Interviewer: The target is a SAM domain-containing protein from Gobiidae.

Target sequence: NVHVALLSLEPKSLSPIDWSMSDVVSYFTAAGFPEQAAAFRTQEIDGKSLLLMQRSDVLTGLSIKLGPALKIYEHHVKALQKIHFEVEEL

Starting nanobody, numbered sequentially along the chain: QVQLQESGGGLVQAGGSLRLSCVASGRTSPNALDVWFRQAPGKERKFVAAIRRGRTKYAESVKGRFTISRDNAKNTVHLQMNSLKPEDTAVYYCHSYFGRPPILYWGKGTQVTVSS

The predicted pose of the binder on its target:
Amino acid sequence: NVHVALLSLEPKSLSPIDWSMSDVVSYFTAAGFPEQAAAFRTQEIDGKSLLLMQRSDVLTGLSIKLGPALKIYEHHVKALQKIHFEVEEL
Amino acid sequence: QVQLQESGGGLVQAGGSLRLSCVASGRTSPNALDVWFRQAPGKERKFVAAIRRGRTKYAESVKGRFTISRDNAKNTVHLQMNSLKPEDTAVYYCHSYFGRPPILYWGKGTQVTVSS
């Protein structure tokens, strides 16, 4: 459907809300967590899920080592959530 | 790999001014979302100001006192902080968010201390 394809090509905000599971995996791989990125696919975390995750979901729900989990939560998941909910309209 | 470095923090008396800078090495996007957050001891990191494509947003607590700006030629974001108050005391962090897919980059932070 050409109309849907054109809407898909338009620039979106920088928010992760429309990210696929593959986009989430790509994000964490590029962010320096290649060993942990697959855990997001295993748990079927897409962008909407990423925006809803709580601290415990990251620290205990992904079955990843604690050190990387803390960095992933504090530097990425929590920060992306704050940007989406507090800054999103830029 | 992109790295962010904050500078310009320090000790200043209430009512004073400071100008923070955040320099990005390797920055390739003029369309980045640049954000300042701050974190006081024992508290959650809080939004301060953001800029993208010349559009700005400020936390209510800093409106009228702080100004964010961006120098694309130098890959630098500035935060001009005027009329500083003791409650502005915190470590200030710059973040830059850009790319396809966008990646969130972090600075190491710079301490701002406002004495009464």

Designer: Every structure and binding effect here is predicted, and none comes from a measurement.

Interviewer: The first step is L104F, in the binder's CDR3. Does it damage binding?

Designer: It does; predicted binding suffers badly. Leu104 nestles against the target's helical residues Ala79, Leu80 and Ile83, while its backbone hydrogen-bonds to Tyr27. With phenylalanine, no reliable binding arrangement emerges. The ring is probably too bulky for that hydrophobic site.

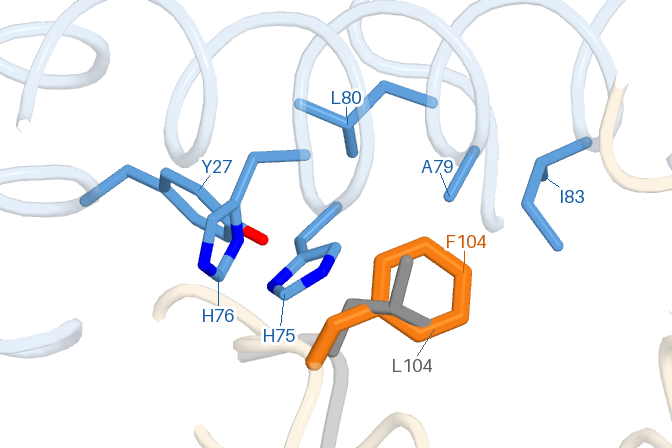
L104F near target Tyr27, Ala79, Leu80 and Ile83, with the old side chain gray, the new one orange and target residues blue. The close-ups each come from a single predicted structure, whose polar contacts are dashed; the discussion ignores those that don't recur across predictions.

Interviewer: If K57R and Y97D were the only differences from the parent sequence, would binding stay the same?

Designer: No, it is predicted to fall sharply. Lys57 in CDR2 hydrogen-bonds to the backbone of target Glu86. Tyr97 in CDR3 touches target Leu14 and Leu80 and hydrogen-bonds to Leu14's backbone. The variant has no dependable placement. A charge between leucines could be costly, but this step cannot separate the mutations.

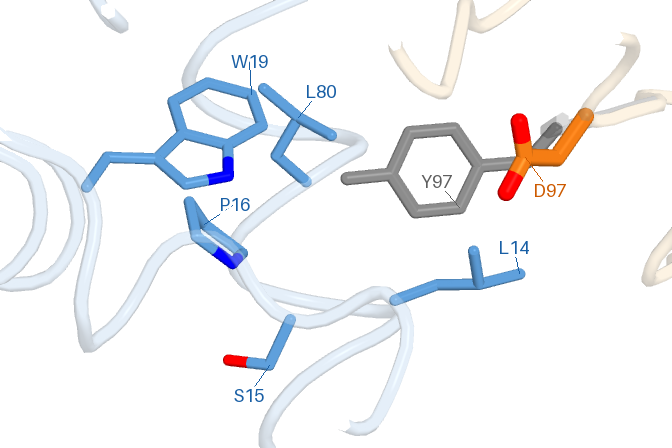
Y97D near target Leu14, Trp19 and Leu80, with the variant laid onto the earlier pose.

Interviewer: Is the version with Y97R and P101S a better binder?

Designer: No, it is predicted to be far poorer, and its position on the target is uncertain. In the parent sequence, Pro101 only grazes target Ser26. Arginine again brings charge to Tyr97's hydrophobic surroundings, though replacing the proline might also loosen CDR3.

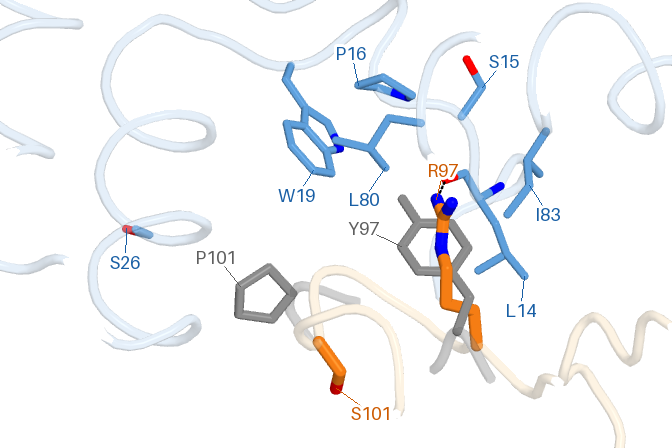
Y97R and P101S near target Leu14, Trp19, Ser26 and Leu80.

Interviewer: True or false: with L33Y, the binder no longer binds as well as the parent sequence.

Designer: True, it is predicted to bind far less well. Leu33 in CDR1 rests against Val87 and Leu90 in the target's tail. Tyrosine yields no trustworthy complex, perhaps because its long, flat ring fits poorly where leucine sits.

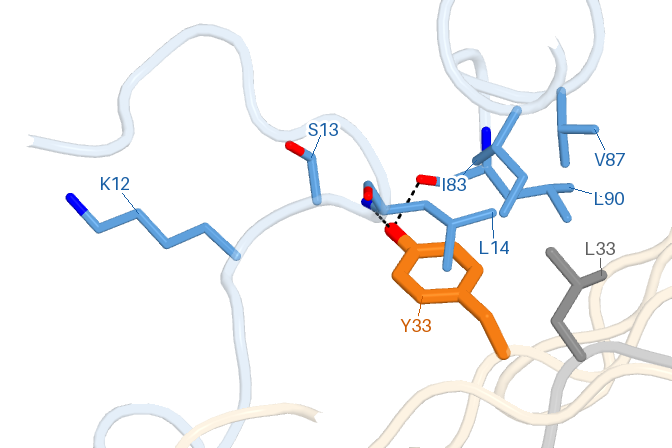
L33Y near target Leu14, Ile83, Val87 and Leu90.

Interviewer: Does I103T improve complementarity at the interface?

Designer: No, predicted binding worsens. Ile103 in CDR3 lies against Tyr27 and Ala30 on a target helix, which threonine hardly reaches. Binder Pro101 gains contact with Ser26, but the framework loses Phe37's contact with target Ile83, Trp106's with Glu74 and Arg45's backbone hydrogen bond to Lys82. A polar hydroxyl seems ill suited to this patch.

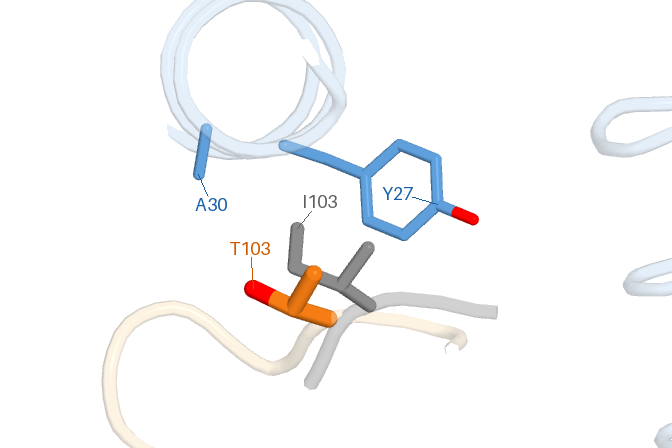
I103T beside target Tyr27 and Ala30.

Interviewer: Assess whether R52Y together with K57Y damages binding.

Designer: It does; predicted binding suffers heavily. Arg52 in CDR2 leans on target Leu14 and Leu90 and hydrogen-bonds to Leu90's backbone, while Lys57 bonds to Glu86's backbone. With tyrosines, the binder finds no convincing fit. Losing flexible, positive side chains beside an acidic tail may explain it, but either mutation could be responsible.

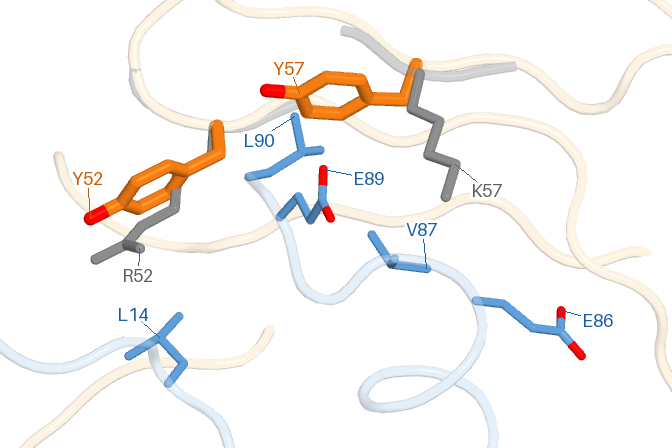
R52Y and K57Y near target Leu14, Glu86 and Leu90, with the variant laid onto the earlier pose.

Interviewer: With L33V as the only difference, would binding remain the same?

Designer: No, it is expected to drop steeply, and the complex becomes uncertain. Valine keeps the hydrophobic character but may be too short to reach target Val87 and Leu90. Taken with the tyrosine result, this suggests that position 33 depends on leucine's size and shape.

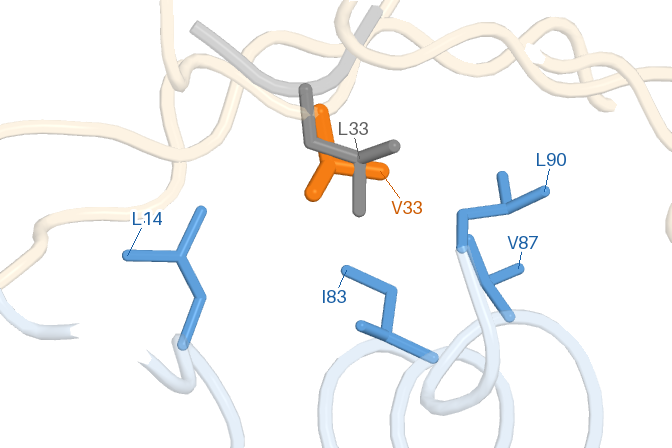
L33V near target Leu14, Val87 and Leu90.

Interviewer: Is the R100L version a better binder than the parent sequence?

Designer: Yes, it is the better binder in the predictions. Arg100 in CDR3 has no consistent partner, whereas leucine settles against target Leu9 and Glu10, plausibly burying more nonpolar surface. Binder Trp106 also trades its hydrogen bond to His75's backbone for one to that residue's side chain, and loses contact with Glu74. R100L joins the parent sequence.

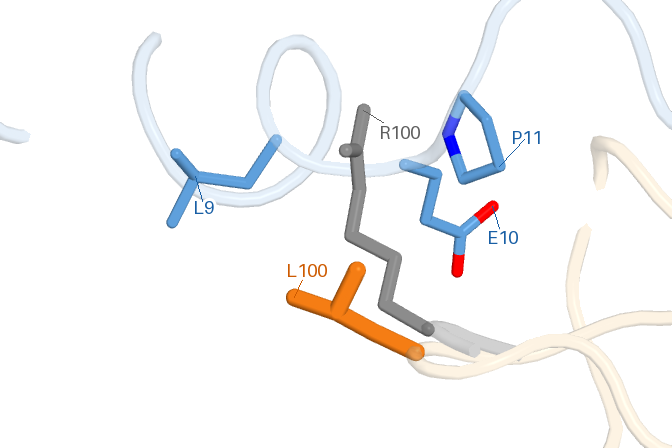
R100L beside target Leu9, Glu10 and Pro11.

Interviewer: True or false: with I103E, the binder falls short of this new parent sequence.

Designer: True, predicted binding is much weaker. Ile103 now covers target Tyr27, Ala30 and Ala31, and glutamate leaves no credible bound structure. Burying a carboxylate against a ring and methyl groups is probably costly, consistent with the milder loss from threonine.

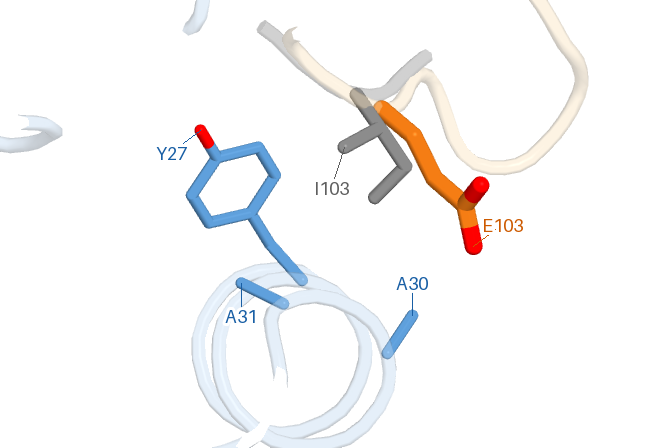
I103E near target Tyr27, Ala30 and Ala31.

Interviewer: Does K57R, by itself, improve complementarity?

Designer: Yes, predicted binding improves. In the current parent sequence, Lys57 touches target Val87 and forms a salt bridge with Glu88. Arginine keeps that bridge, lies along Glu88 and Leu90, and hydrogen-bonds to Glu89's backbone, although binder Leu33 loses contact with Leu90. The broad guanidinium group seems able to serve several partners at once. K57R is carried forward, and it makes Y97D the likelier cause of the earlier paired loss.

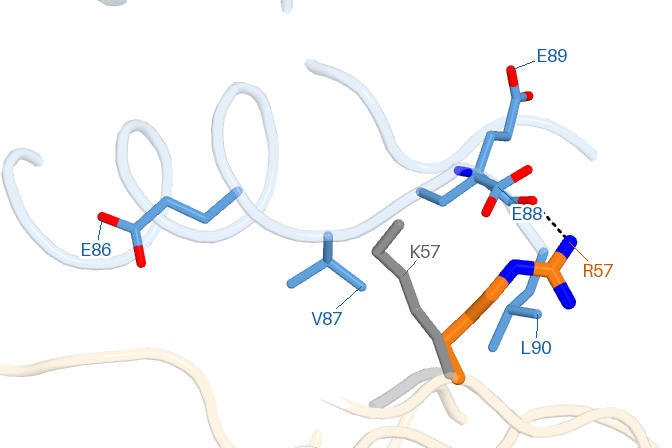
K57R beside target Val87, Glu88, Glu89 and Leu90.

Interviewer: Does S29L damage binding?

Designer: It does; predicted binding suffers greatly. Ser29 in CDR1 hydrogen-bonds to target Glu10. Leucine's side chain cannot make such a bond, and the binder has no secure placement. A small polar residue appears to suit this acidic neighbor better.

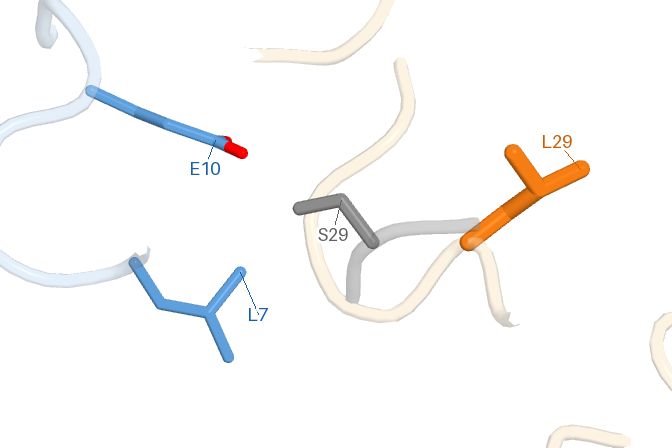
S29L near target Leu7 and Glu10, with the variant laid onto the earlier pose.

Interviewer: If G99Q were the only change, would binding hold steady?

Designer: No, it is predicted to decrease greatly. Gly99 in CDR3 just brushes target Glu10 and Pro11. Glutamine meets Pro11 and Leu14 and hydrogen-bonds to Ser13's backbone, and binder Phe47, Pro102 and Leu104 gain contacts too. However, Arg57 loses its hold on target Glu88 and Glu89, salt bridge included. Making room for glutamine may shift the binder at the expense of that anchor.

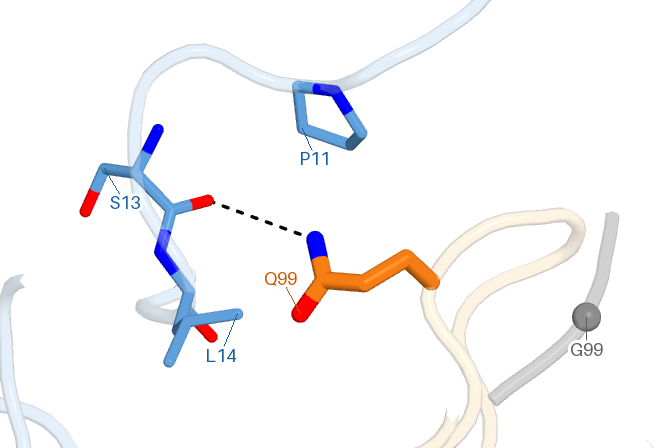
G99Q near target Pro11, Ser13 and Leu14, with the old binder laid onto the new pose.

Interviewer: Does R52Y alone make a better binder?

Designer: No, a far poorer one is predicted, with no clear way of docking. Arg52 now hydrogen-bonds to the backbones of target Pro11, Lys12 and Leu90 while touching Leu14 and Leu90. It thus links an early loop to the tail, which tyrosine's lone hydroxyl probably cannot do.

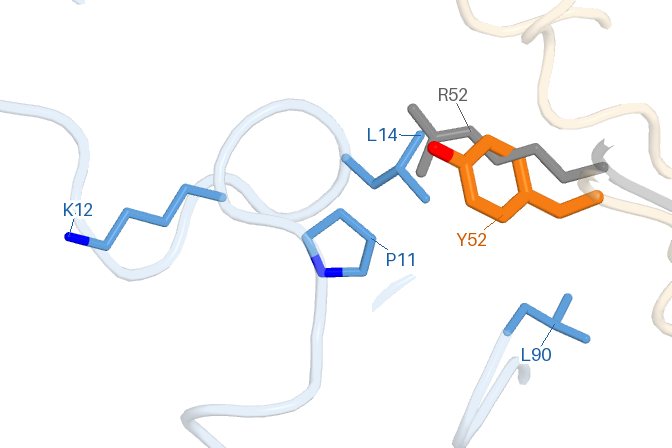
R52Y near target Pro11, Lys12, Leu14 and Leu90.

Interviewer: True or false: with R53K, the binder no longer matches the parent sequence.

Designer: True, it is expected to bind much less well. Arg53 in CDR2 only skims target Leu90, and lysine keeps the charge but has no lasting contact. So small a change in contacts does not explain so large a loss.

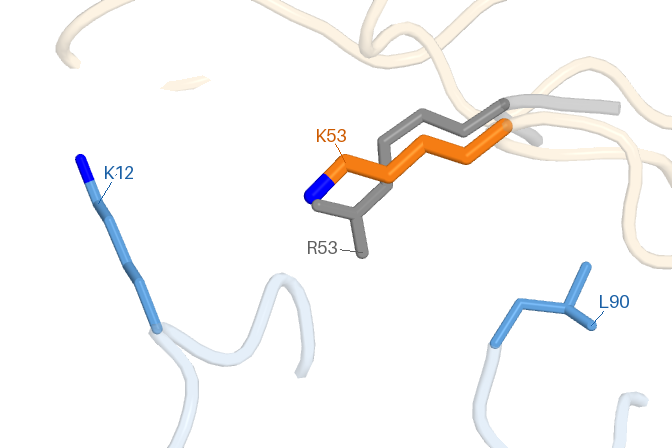
R53K near target Lys12 and Leu90.

Interviewer: Do Y97L and I103V together improve complementarity?

Designer: Yes, predicted binding improves. Leu97 keeps tyrosine's contacts with target Leu14 and Leu80 without the hydrogen bond, and Val103 still covers Tyr27, Ala30 and Ala31. Binder Pro101 gains contact with Ser26 and Trp106 regains its bond to His75's backbone, while Leu33 loses touch with Leu14. Smaller hydrophobic residues may let CDR3 seat better, but neither can be credited separately. Both enter the parent sequence.

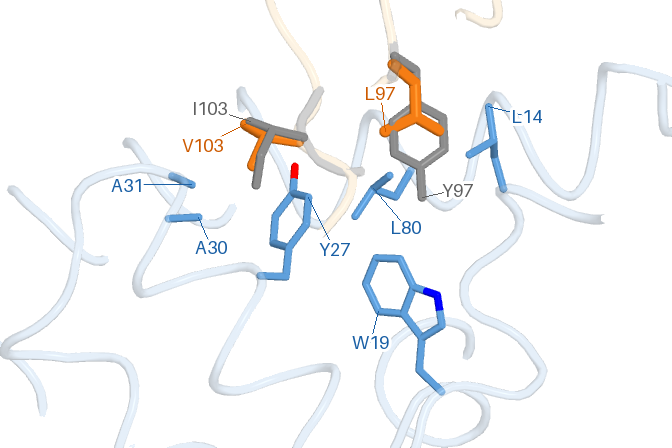
Y97L and I103V beside target Leu14, Tyr27, Ala30, Ala31 and Leu80.

Interviewer: Assess whether R57H harms binding.

Designer: It does; predicted binding suffers. Histidine touches target Val87 and Glu88 but gives up arginine's salt bridge, its bond to Glu89's backbone and its contact with Leu90. Binder Ala50 reaches Val87 and Pro102 reaches Trp19, without making up the loss. Histidine is shorter and mostly neutral, so this acidic stretch seems to favor a long, positive side chain.

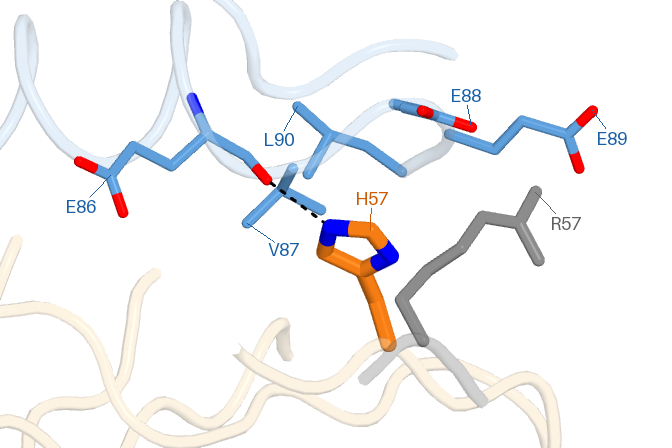
R57H beside target Val87, Glu88, Glu89 and Leu90.

Interviewer: With R52I alone, would binding be unchanged?

Designer: No, it would decrease, according to the prediction. Isoleucine retains contact with target Leu90 but loses Leu14 and all of arginine's hydrogen bonds. Binder Ala50, Pro102 and Trp106 pick up contacts, though Trp106 loses its bond to His75's backbone. Hydrophobic contact apparently replaces only part of what arginine provides.

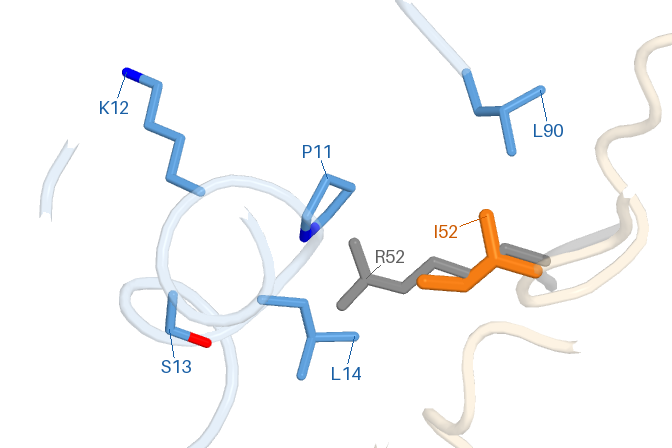
R52I near target Pro11, Lys12, Leu14 and Leu90.

Interviewer: Is the version with R52D and L104I a better binder?

Designer: No, it is predicted to be much poorer. Asp52 scarcely reaches target Leu14 and loses arginine's hydrogen bonds. Ile104 keeps the backbone bond to Tyr27 and the contacts with Ala79 and Ile83, adding Leu80. Despite new contacts from binder Leu100 and Trp106, Arg57's salt bridge to Glu88 and Trp106's bond to His75's backbone disappear. Aspartate near the acidic tail is the likelier cause, though the mutations are not separated.

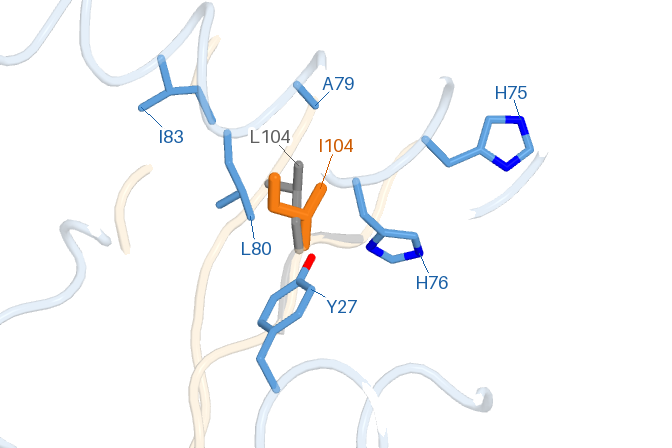
L104I beside target Tyr27, Ala79, Leu80 and Ile83.

Interviewer: Which design is best overall?

Designer: The one carrying K57R, Y97L, R100L and I103V. It is predicted to bind far better than the start, with a confidently modelled interface.

Its sequence is: QVQLQESGGGLVQAGGSLRLSCVASGRTSPNALDVWFRQAPGKERKFVAAIRRGRTRYAESVKGRFTISRDNAKNTVHLQMNSLKPEDTAVYYCHSLFGLPPVLYWGKGTQVTVSS

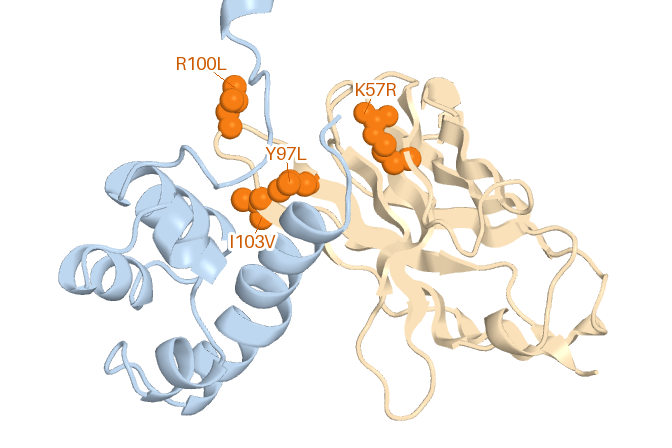
The final complex, with the target pale blue, the binder pale orange and side chains that differ from the start as orange spheres.

Interviewer: What does this target want from a binder?

Designer: The predictions favor compact hydrophobic residues in CDR3: Leu97 against target Leu14 and Leu80, Val103 against Tyr27, Ala30 and Ala31, and Leu104 against Ala79 and Ile83. Leucine is also preferred to arginine at 100, although its contacts do not persist in the final model.

At the target's tail, they favor Leu33 beside Leu90 and arginines in CDR2, with Arg52 bonding to the backbones of Pro11, Lys12 and Leu90, and Arg57 pairing with Glu88. The framework adds Phe37 against target Lys82 and Ile83, Phe47 against Glu86 and Val87, Trp106 against His75 and Ala79, and a salt bridge from Glu44 to Lys78.

They favor keeping the binder's Ser29, Arg53 and Gly99. They disfavor aromatic rings at 33, 52 and 104, a shorter side chain at 33, polar or charged residues at 103 and probably charge at 97, and new contacts that come at the cost of the arginines' hold on the tail.